# Editing an antibody against a mycobacterial DUF3060 protein

The target is a DUF3060 domain-containing protein from Mycobacterium sp. ITM-2017-0098.

Target sequence: MCNQGAVSVSGVDNTIEIQGSCATVTVSGIENIVTVDSAGTIRASGFDNQITYRSGTPEITESGTGNTVEQG

Starting antibody Fv: VH: QVQLQQSGAELVKPGASVKISCKASGVTYTKDITNWVKQRPGKGLEWIGQIDSDRDTTNYNGKFKGKATLTADKSSSTAYMQLSSLSSEDSAVYFCARYLRPGRGEFEFYWGQGTSVTVSS VL: DIQMTQTTSSLSASLGDRVTISCRASQDITKNLNWYQQKPDGTVKLLIYYTSILYSGVPSRFSGSGSGTDYSLTISNLEQEDIATYFCQQAYDNPLTFGGGTKLEIK

Folding the sequences together gives this model.
């Protein structure tokens, strides 16, 4: 449960759902799949991470290779 | 195993442009991202930028904006880099380094053999 | 930009030795660190990604470790084919940047 907090996901091949509204979501590492309800900022780095946000207009930064951030 | 083939060496005059190709052979890819890297003797490696052929997006190192233009032809699995307004500082070996994910397989990441560009007056 | 520093530019060792090559980032890169090998003929290959994961086909005598800003590549039981220059590269933030390289020679 995210309540305007910061959440970091890293490592390899994790599948994470984050409920609530985050200030910041940072995903790094390899092949992580992350879903968040909403966020102010989403940063993706590393290899082949997939981040989906349900609502809002987050500030998105994609670095590294193969990362995607999309609204779902 | 994927094989990458870069176009051959180029000898060009200052002010000209050159277009380097990087062709991947093998199976169909669900992700295809090409990085371009410059290597001058004694200067190490510099990342020029990358192109995501599936999303049709590019990201450039600010040092190379206006110098390099990245394009790709997904149907031929070929990525291109055009270098414009060439000067002696552009003389280098240029590599493509490609991240490729075949359908259900693990990702593959390979470097091409390099393309030497020599700018001489 | 994130600066990557390999303070040792060249290194000599004997066959069978164990060597460690260091790489330091100018900020925390959260293990988004790759190692590449460039042979004398210019051929470049990925060895290790995400600090410690061996790329497919890379011999197990190669290993990587580190976190935060400090990372290393270890080569155990050196073989003749390990003559090469080794580059670290961060994949945390654009522009992607490389260390200056460490040239390994075998006596």

Numbering is sequential along each chain. Antibody residues are always marked heavy or light; all others belong to the target.

The site spans strands and glycine-rich loops. It offers acidic side chains at Glu31, Asp48 and Glu62, a basic one at Arg43, and hydrophobic surface at Val12, Ile30 and Phe47.

Every structure and outcome here is predicted, and none rests on a binding measurement. Each mutant is made from the running best, initially the starting antibody, and compared with it.

## Mutant 1

Problem: Heavy Arg101 forms salt bridges with Glu31 and Asp48, and light Asn94 rests against Ser63. What does heavy Arg101Asn + light Asn94Leu do?

Solution: Predicted affinity decreases. The mutant cannot be placed reliably on the target, but removing a positive charge from between two acids is a plausible cost.

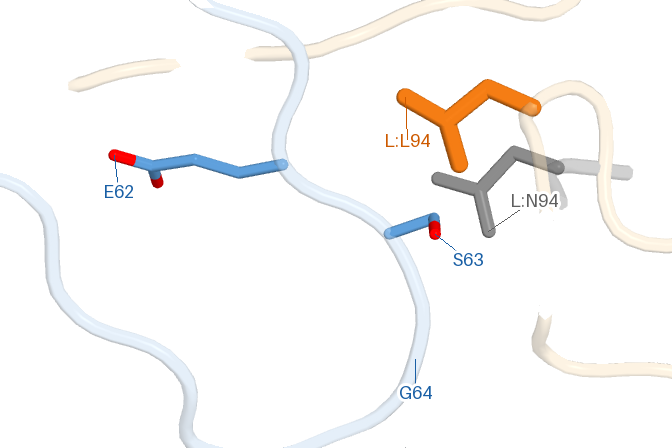
Light Asn94Leu near Glu62, Ser63 and Gly64, with the old side chain gray, the new one orange and target residues blue. Each close-up shows one of several predicted models, with close polar atoms joined by dashes; the text goes by what most predictions agree on, which may be fewer bonds.

## Mutant 2

Problem: Heavy Gln50 hydrogen-bonds to the Gly64 backbone, and heavy Arg101 pairs with Glu31 and Asp48. How does heavy Gln50Phe + heavy Arg101Thr fare?

Solution: The pair is computed to be unfavorable. Its binding geometry is uncertain, though phenylalanine cannot supply that hydrogen bond, nor threonine the salt bridges.

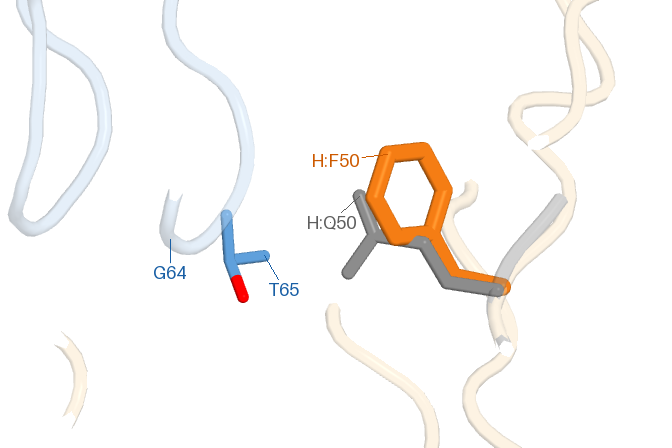
Heavy Gln50Phe, overlaid on the earlier design's pose, beside Gly64 and Thr65.

## Mutant 3

Problem: Heavy Asn59 has no lasting target contact, and light Asn32 only grazes Ser28, Gly29, Ser45 and Gly46. What follows from heavy Asn59Lys + light Asn32Leu?

Solution: Predicted affinity increases, and both edits are carried forward. The lysine forms a salt bridge with Glu62, and the leucine settles against the residues that asparagine grazed. Light Tyr92 gains a backbone hydrogen bond to Ser45, while light Thr30 loses its bond to Ser28. Charge pairing, closer packing or both may be responsible.

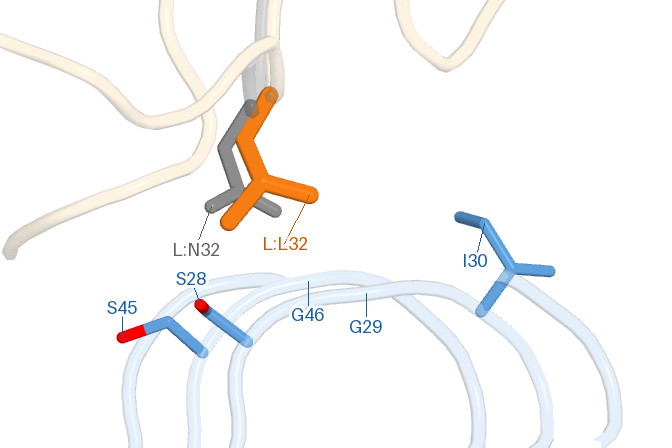
Light Asn32Leu with Ser28, Gly29, Ser45 and Gly46.

## Mutant 4

Problem: In the running best, heavy Phe107 just brushes Glu31. What is the effect of heavy Phe107Met?

Solution: The edit is predicted to be neutral and is not kept. Methionine makes no persistent target contact, so the ring apparently contributes little.

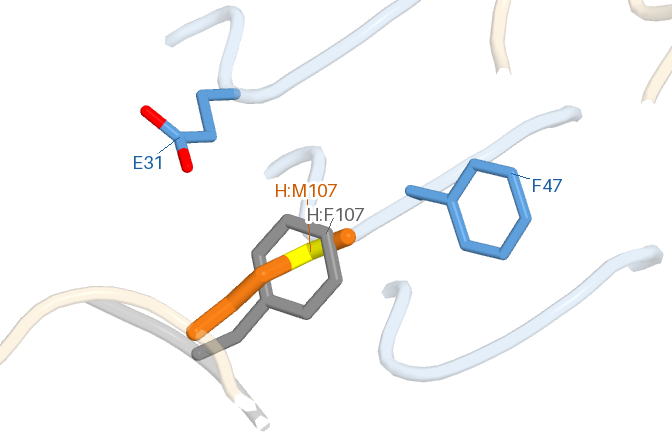
Heavy Phe107Met with Glu31 and Phe47.

## Mutant 5

Problem: Light Tyr50 covers Gly11, Val12, Gly29 and Ile30 and hydrogen-bonds to the Gly11 backbone. Light Asn94 now hydrogen-bonds to Ser63 and Gly64. What does light Tyr50Trp + light Asn94Ser do?

Solution: It is predicted to impair binding. Tryptophan loses the Gly11 bond and the Val12 contact, serine hardly reaches Ser63, and heavy Arg55 parts from Glu62 and Thr68. New hydrogen bonds elsewhere, to Glu62 and Ser63, seem not to compensate.

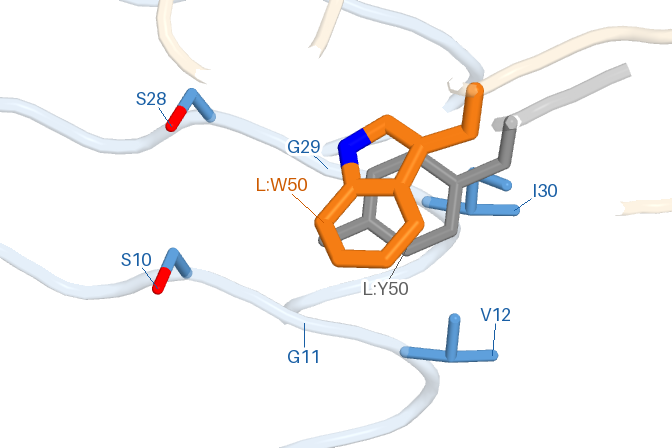
Light Tyr50Trp with Gly11, Val12, Gly29 and Ile30.

## Mutant 6

Problem: Light Asn34 lies against Phe47. How does light Asn34Thr fare?

Solution: The predicted effect is positive, and the edit joins the running best. Threonine scarcely meets Phe47, but light Thr30 regains its hydrogen bond to Ser28 and light Leu96 comes against Gly64. The benefit may be indirect, with a shorter side chain letting the neighboring loops seat better.

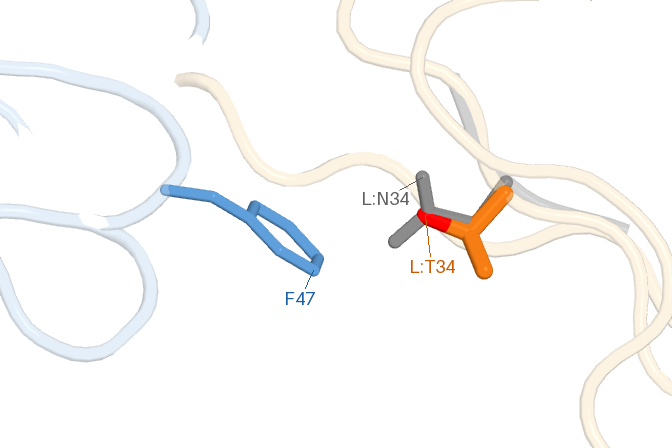
Light Asn34Thr beside Phe47.

## Mutant 7

Problem: Light Leu32 covers Ser28, Gly29, Ser45 and Gly46. Light Ala91 touches Phe47 and shares a backbone hydrogen bond with Gly46. What happens with light Leu32Asn + light Ala91Gly?

Solution: The pair is predicted to be deleterious. Asparagine trades the leucine's packing for a hydrogen bond to the Gly29 backbone. Glycine keeps the Gly46 bond but loses Phe47, and light Leu96 leaves Gly64. Reduced nonpolar contact is a likely cause, even though heavy Tyr99 picks up Phe47.

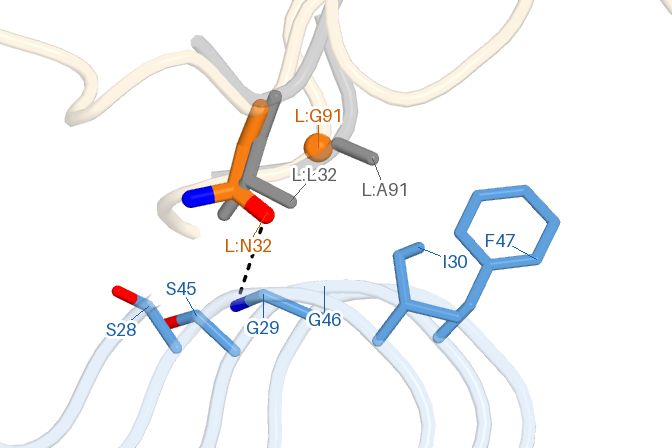
Light Leu32Asn + light Ala91Gly with Ser28, Gly29, Gly46 and Phe47.

## Mutant 8

Problem: Heavy Glu106 has no stable partner on the target, and light Thr34 skims Phe47. What does heavy Glu106Gly + light Thr34Asn do?

Solution: Predicted affinity decreases. Asparagine presses on Phe47 again, while light Thr30 loses Ser28 and light Leu96 loses Gly64. This mirrors mutant 6, so the reversal probably matters, though the glycine may contribute too.

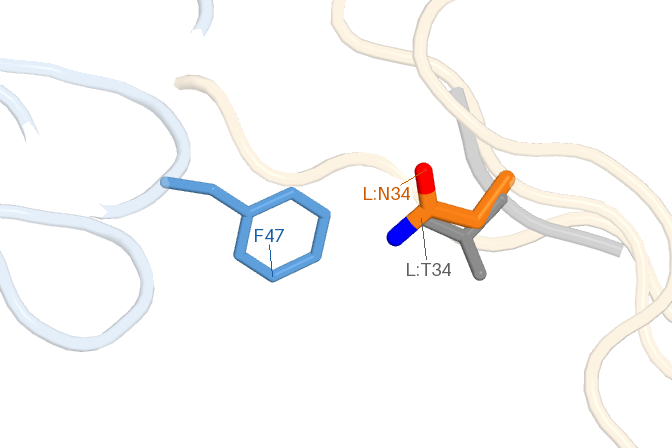
Light Thr34Asn beside Phe47.

## Mutant 9

Problem: Heavy Ile33 sits against Thr65 and Gly66, and light Ala91 engages Gly46 and Phe47. What comes of heavy Ile33Leu + light Ala91Val?

Solution: The predicted effect is negative. Both new side chains keep their packing partners, but the backbone bond to Gly46 disappears, as do the heavy Lys59 salt bridge and the hydrogen bonds from light Thr30 to Ser28 and light Asn94 to Gly64. Valine, branched next to the backbone, may displace its loop, but it is not tested alone.

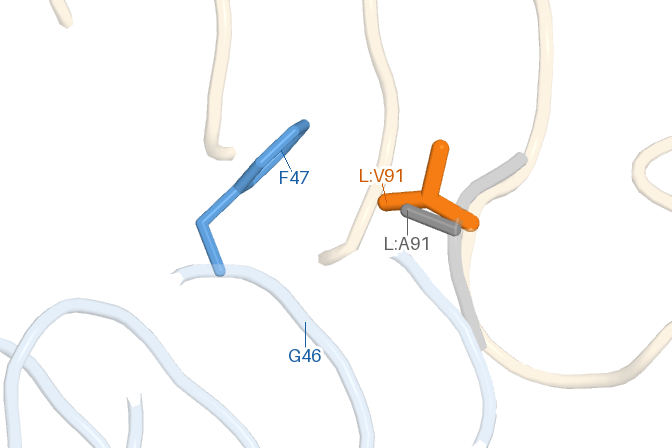
Light Ala91Val with Gly46 and Phe47.

## Mutant 10

Problem: Heavy Tyr99 hydrogen-bonds to Asp48 and leans on it and Thr65. Light Asn94 bonds to Ser63 and Gly64. How does heavy Tyr99Glu + light Asn94Leu fare?

Solution: Predicted affinity decreases sharply. Glutamate puts a negative charge close to Asp48, and leucine touches Ser63 and Gly64 without hydrogen-bonding to either. Repulsion and lost polar contacts probably add together.

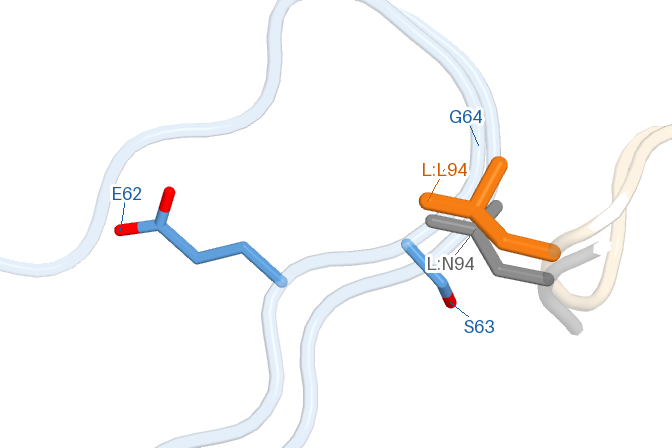
Light Asn94Leu with Glu62, Ser63 and Gly64.

## Mutant 11

Problem: Light Thr30 hydrogen-bonds to Ser28, and light Leu96 rests on Gly64. What is the effect of light Thr30Ile + light Leu96Tyr?

Solution: It is computed to be strongly unfavorable. Isoleucine touches Ser28 but cannot bond to it. Tyrosine reaches Ser63 and hydrogen-bonds to the Gly64 backbone, yet heavy Arg55 loses its links to Glu62 and Asn67, and heavy Ile33 loses Gly66. The larger ring may gain local contacts at the heavy chain's expense.

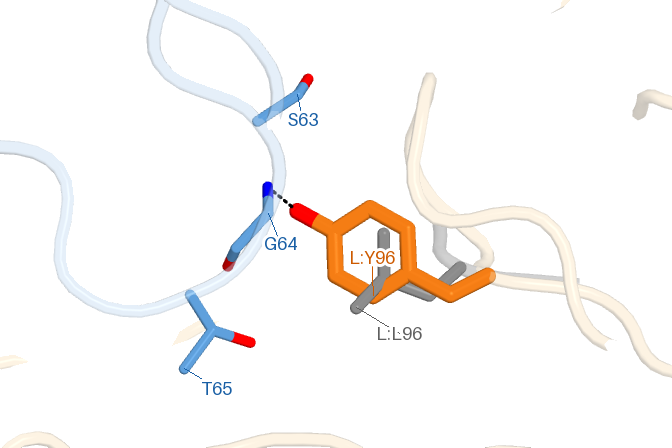
Light Leu96Tyr with Ser63, Gly64 and Thr65.

## Mutant 12

Problem: Light Ala91 bonds to Gly46 through its backbone and contacts Phe47. What does light Ala91Ser do?

Solution: Predicted affinity is about unchanged, so alanine stays. Serine preserves both interactions, although light Leu96 slips off Gly64. A small polar group seems to be tolerated here.

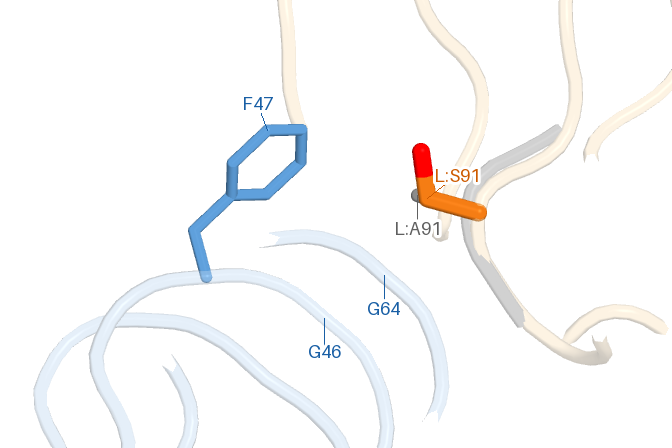
Light Ala91Ser with Gly46, Phe47 and Gly64.

## Mutant 13

Problem: Heavy Lys31 pairs with Asp48 and bonds to the Gly66 backbone. Heavy Arg55 pairs with Glu62 and Glu70, bonds to the Asn67 backbone and touches Thr68. What follows from heavy Lys31Pro + heavy Arg55Trp?

Solution: The edits are predicted to impair binding severely. Neither new residue holds a target contact, and nearby packing on Glu62, Gly64 and Gly66 is reduced. Losing two positive charges that face acids is the likely reason, though their shares cannot be separated.

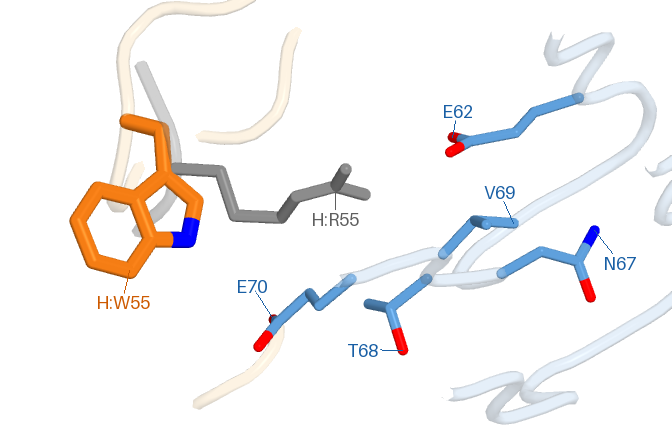
Heavy Arg55Trp with Glu62, Asn67, Thr68 and Glu70.

## Mutant 14

Problem: Heavy Tyr99 engages Asp48 and Thr65, while light Tyr49, a framework residue, lies on Ile30. How does heavy Tyr99Val + light Tyr49Val fare?

Solution: The predicted effect is strongly negative. Heavy Val99 keeps only Thr65, whereas light Val49 keeps Ile30 and adds Phe47. Light Tyr92 no longer lies against Ser45. No repelling charge is introduced here, which suggests that the tyrosine's hold on Asp48 matters in itself.

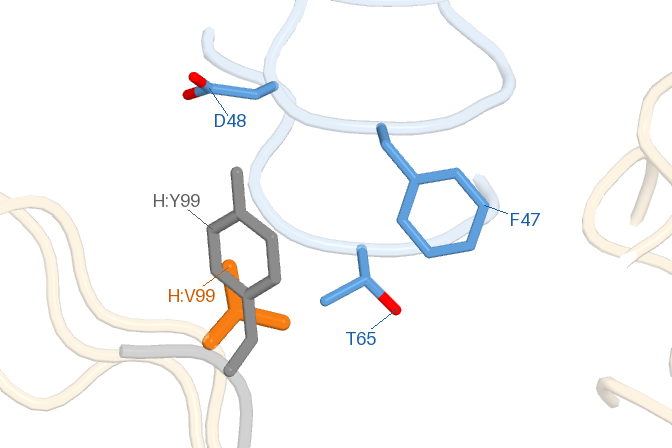
Heavy Tyr99Val with Phe47, Asp48 and Thr65.

## Mutant 15

Problem: Heavy Phe107 grazes Glu31, and light Ala91 meets Gly46 and Phe47. What happens with heavy Phe107Met + light Ala91His?

Solution: The pair is predicted to be beneficial and enters the running best. Histidine retains the Gly46 backbone bond and the Phe47 contact, while methionine has no lasting partner. Heavy Tyr99 gains Phe47, and heavy Ile33 loses Gly66. Since the methionine alone is predicted to be neutral in an earlier background, histidine is the likelier contributor, perhaps by offering Phe47 a broader face.

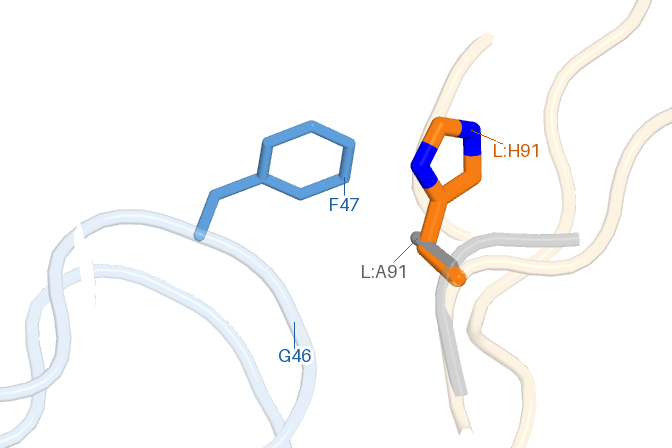
Light Ala91His with Gly46 and Phe47.

## Mutant 16

Problem: Heavy Ile33 now touches only Thr65. What does heavy Ile33Val do?

Solution: The computed effect is neutral, and isoleucine stays. Valine still reaches Thr65, so the extra carbon appears dispensable.

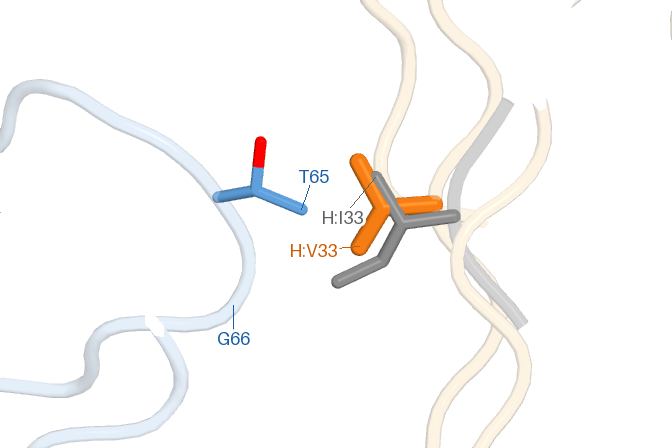
Heavy Ile33Val with Thr65 and Gly66.

## Mutant 17

Problem: Heavy Tyr99 contacts Phe47, Asp48 and Thr65, hydrogen-bonding to Asp48, and light Tyr49 rests on Ile30. What comes of heavy Tyr99Pro + light Tyr49Phe?

Solution: This mutant is computed to be unfavorable. Phenylalanine preserves the Ile30 contact, but proline retains only Thr65. As with glutamate and valine, losing the Asp48 hydrogen bond is a plausible cause, though each comes with a second edit.

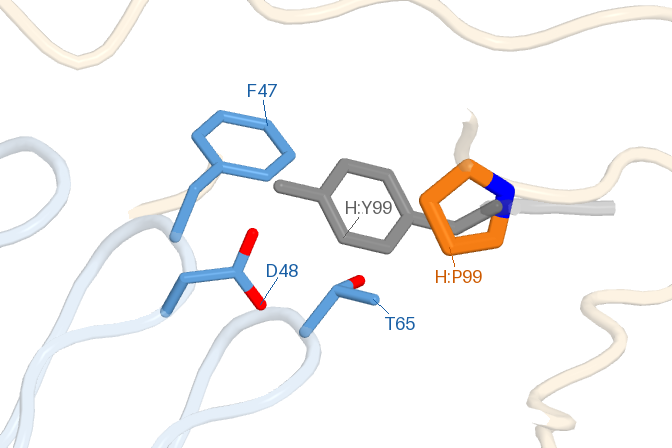
Heavy Tyr99Pro with Phe47, Asp48 and Thr65.

## Mutant 18

Problem: Heavy Ile33 touches Thr65, and light Tyr50 bonds to Gly11 while covering Val12, Gly29 and Ile30. How does heavy Ile33Val + light Tyr50Arg fare?

Solution: Predicted affinity decreases. Valine keeps Thr65, while arginine loses the Gly11 hydrogen bond and the Gly29 contact. The valine alone is predicted to be neutral in mutant 16, which points to the arginine. Like tryptophan, it seems unable to match tyrosine's combination of a flat ring and a well-placed hydroxyl.

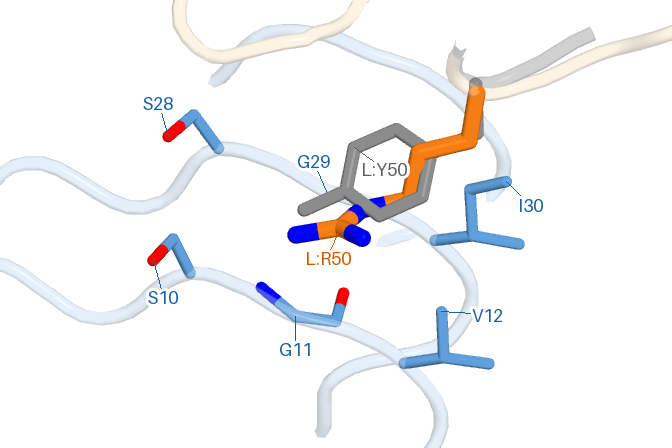
Light Tyr50Arg with Gly11, Val12, Gly29 and Ile30.

## The resulting design

The overall best is mutant 15, which carries heavy Asn59Lys + heavy Phe107Met + light Asn32Leu + light Asn34Thr + light Ala91His. It is predicted to bind far better than the starting antibody, and its interface is modelled with confidence.

Final sequence: VH: QVQLQQSGAELVKPGASVKISCKASGVTYTKDITNWVKQRPGKGLEWIGQIDSDRDTTKYNGKFKGKATLTADKSSSTAYMQLSSLSSEDSAVYFCARYLRPGRGEMEFYWGQGTSVTVSS VL: DIQMTQTTSSLSASLGDRVTISCRASQDITKLLTWYQQKPDGTVKLLIYYTSILYSGVPSRFSGSGSGTDYSLTISNLEQEDIATYFCQQHYDNPLTFGGGTKLEIK

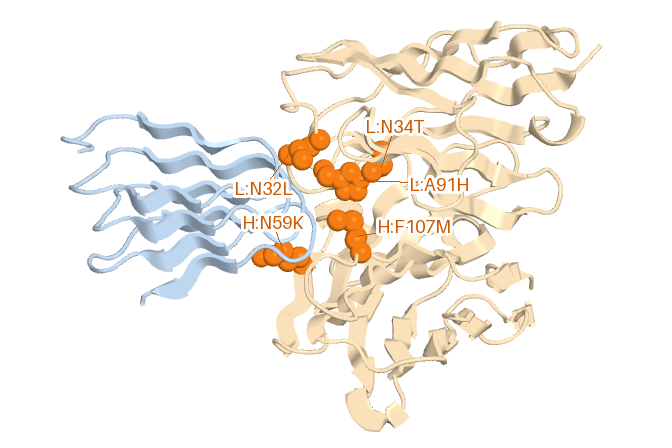
The final complex, with the target pale blue, the antibody pale orange and side chains that differ from the start as orange spheres.

## What this target wants

The predictions favor positive heavy-chain side chains opposite the target's acids: heavy Lys31 at Asp48, heavy Arg101 at Glu31 and Asp48, and heavy Arg55 and heavy Lys59 at Glu62. Light Asp93 supplies the reverse pairing with Arg43.

They also favor residues that both pack and hydrogen-bond, notably heavy Tyr99 at Asp48, light Tyr50 at Gly11 and light Asn94 at Ser63 and Gly64. Around Gly29, Gly46 and Phe47, the preferred combination is nonpolar light Leu32, compact light Thr34 and light His91 with its backbone bond intact. Heavy positions 33 and 107 tolerate valine and methionine, respectively.

Many edits come in pairs, so individual preferences remain inferences. On that footing, the predictions argue against removing the salt bridges, placing an acid beside Asp48, replacing either hydrogen-bonding tyrosine side chain, or crowding Gly64 with a large ring.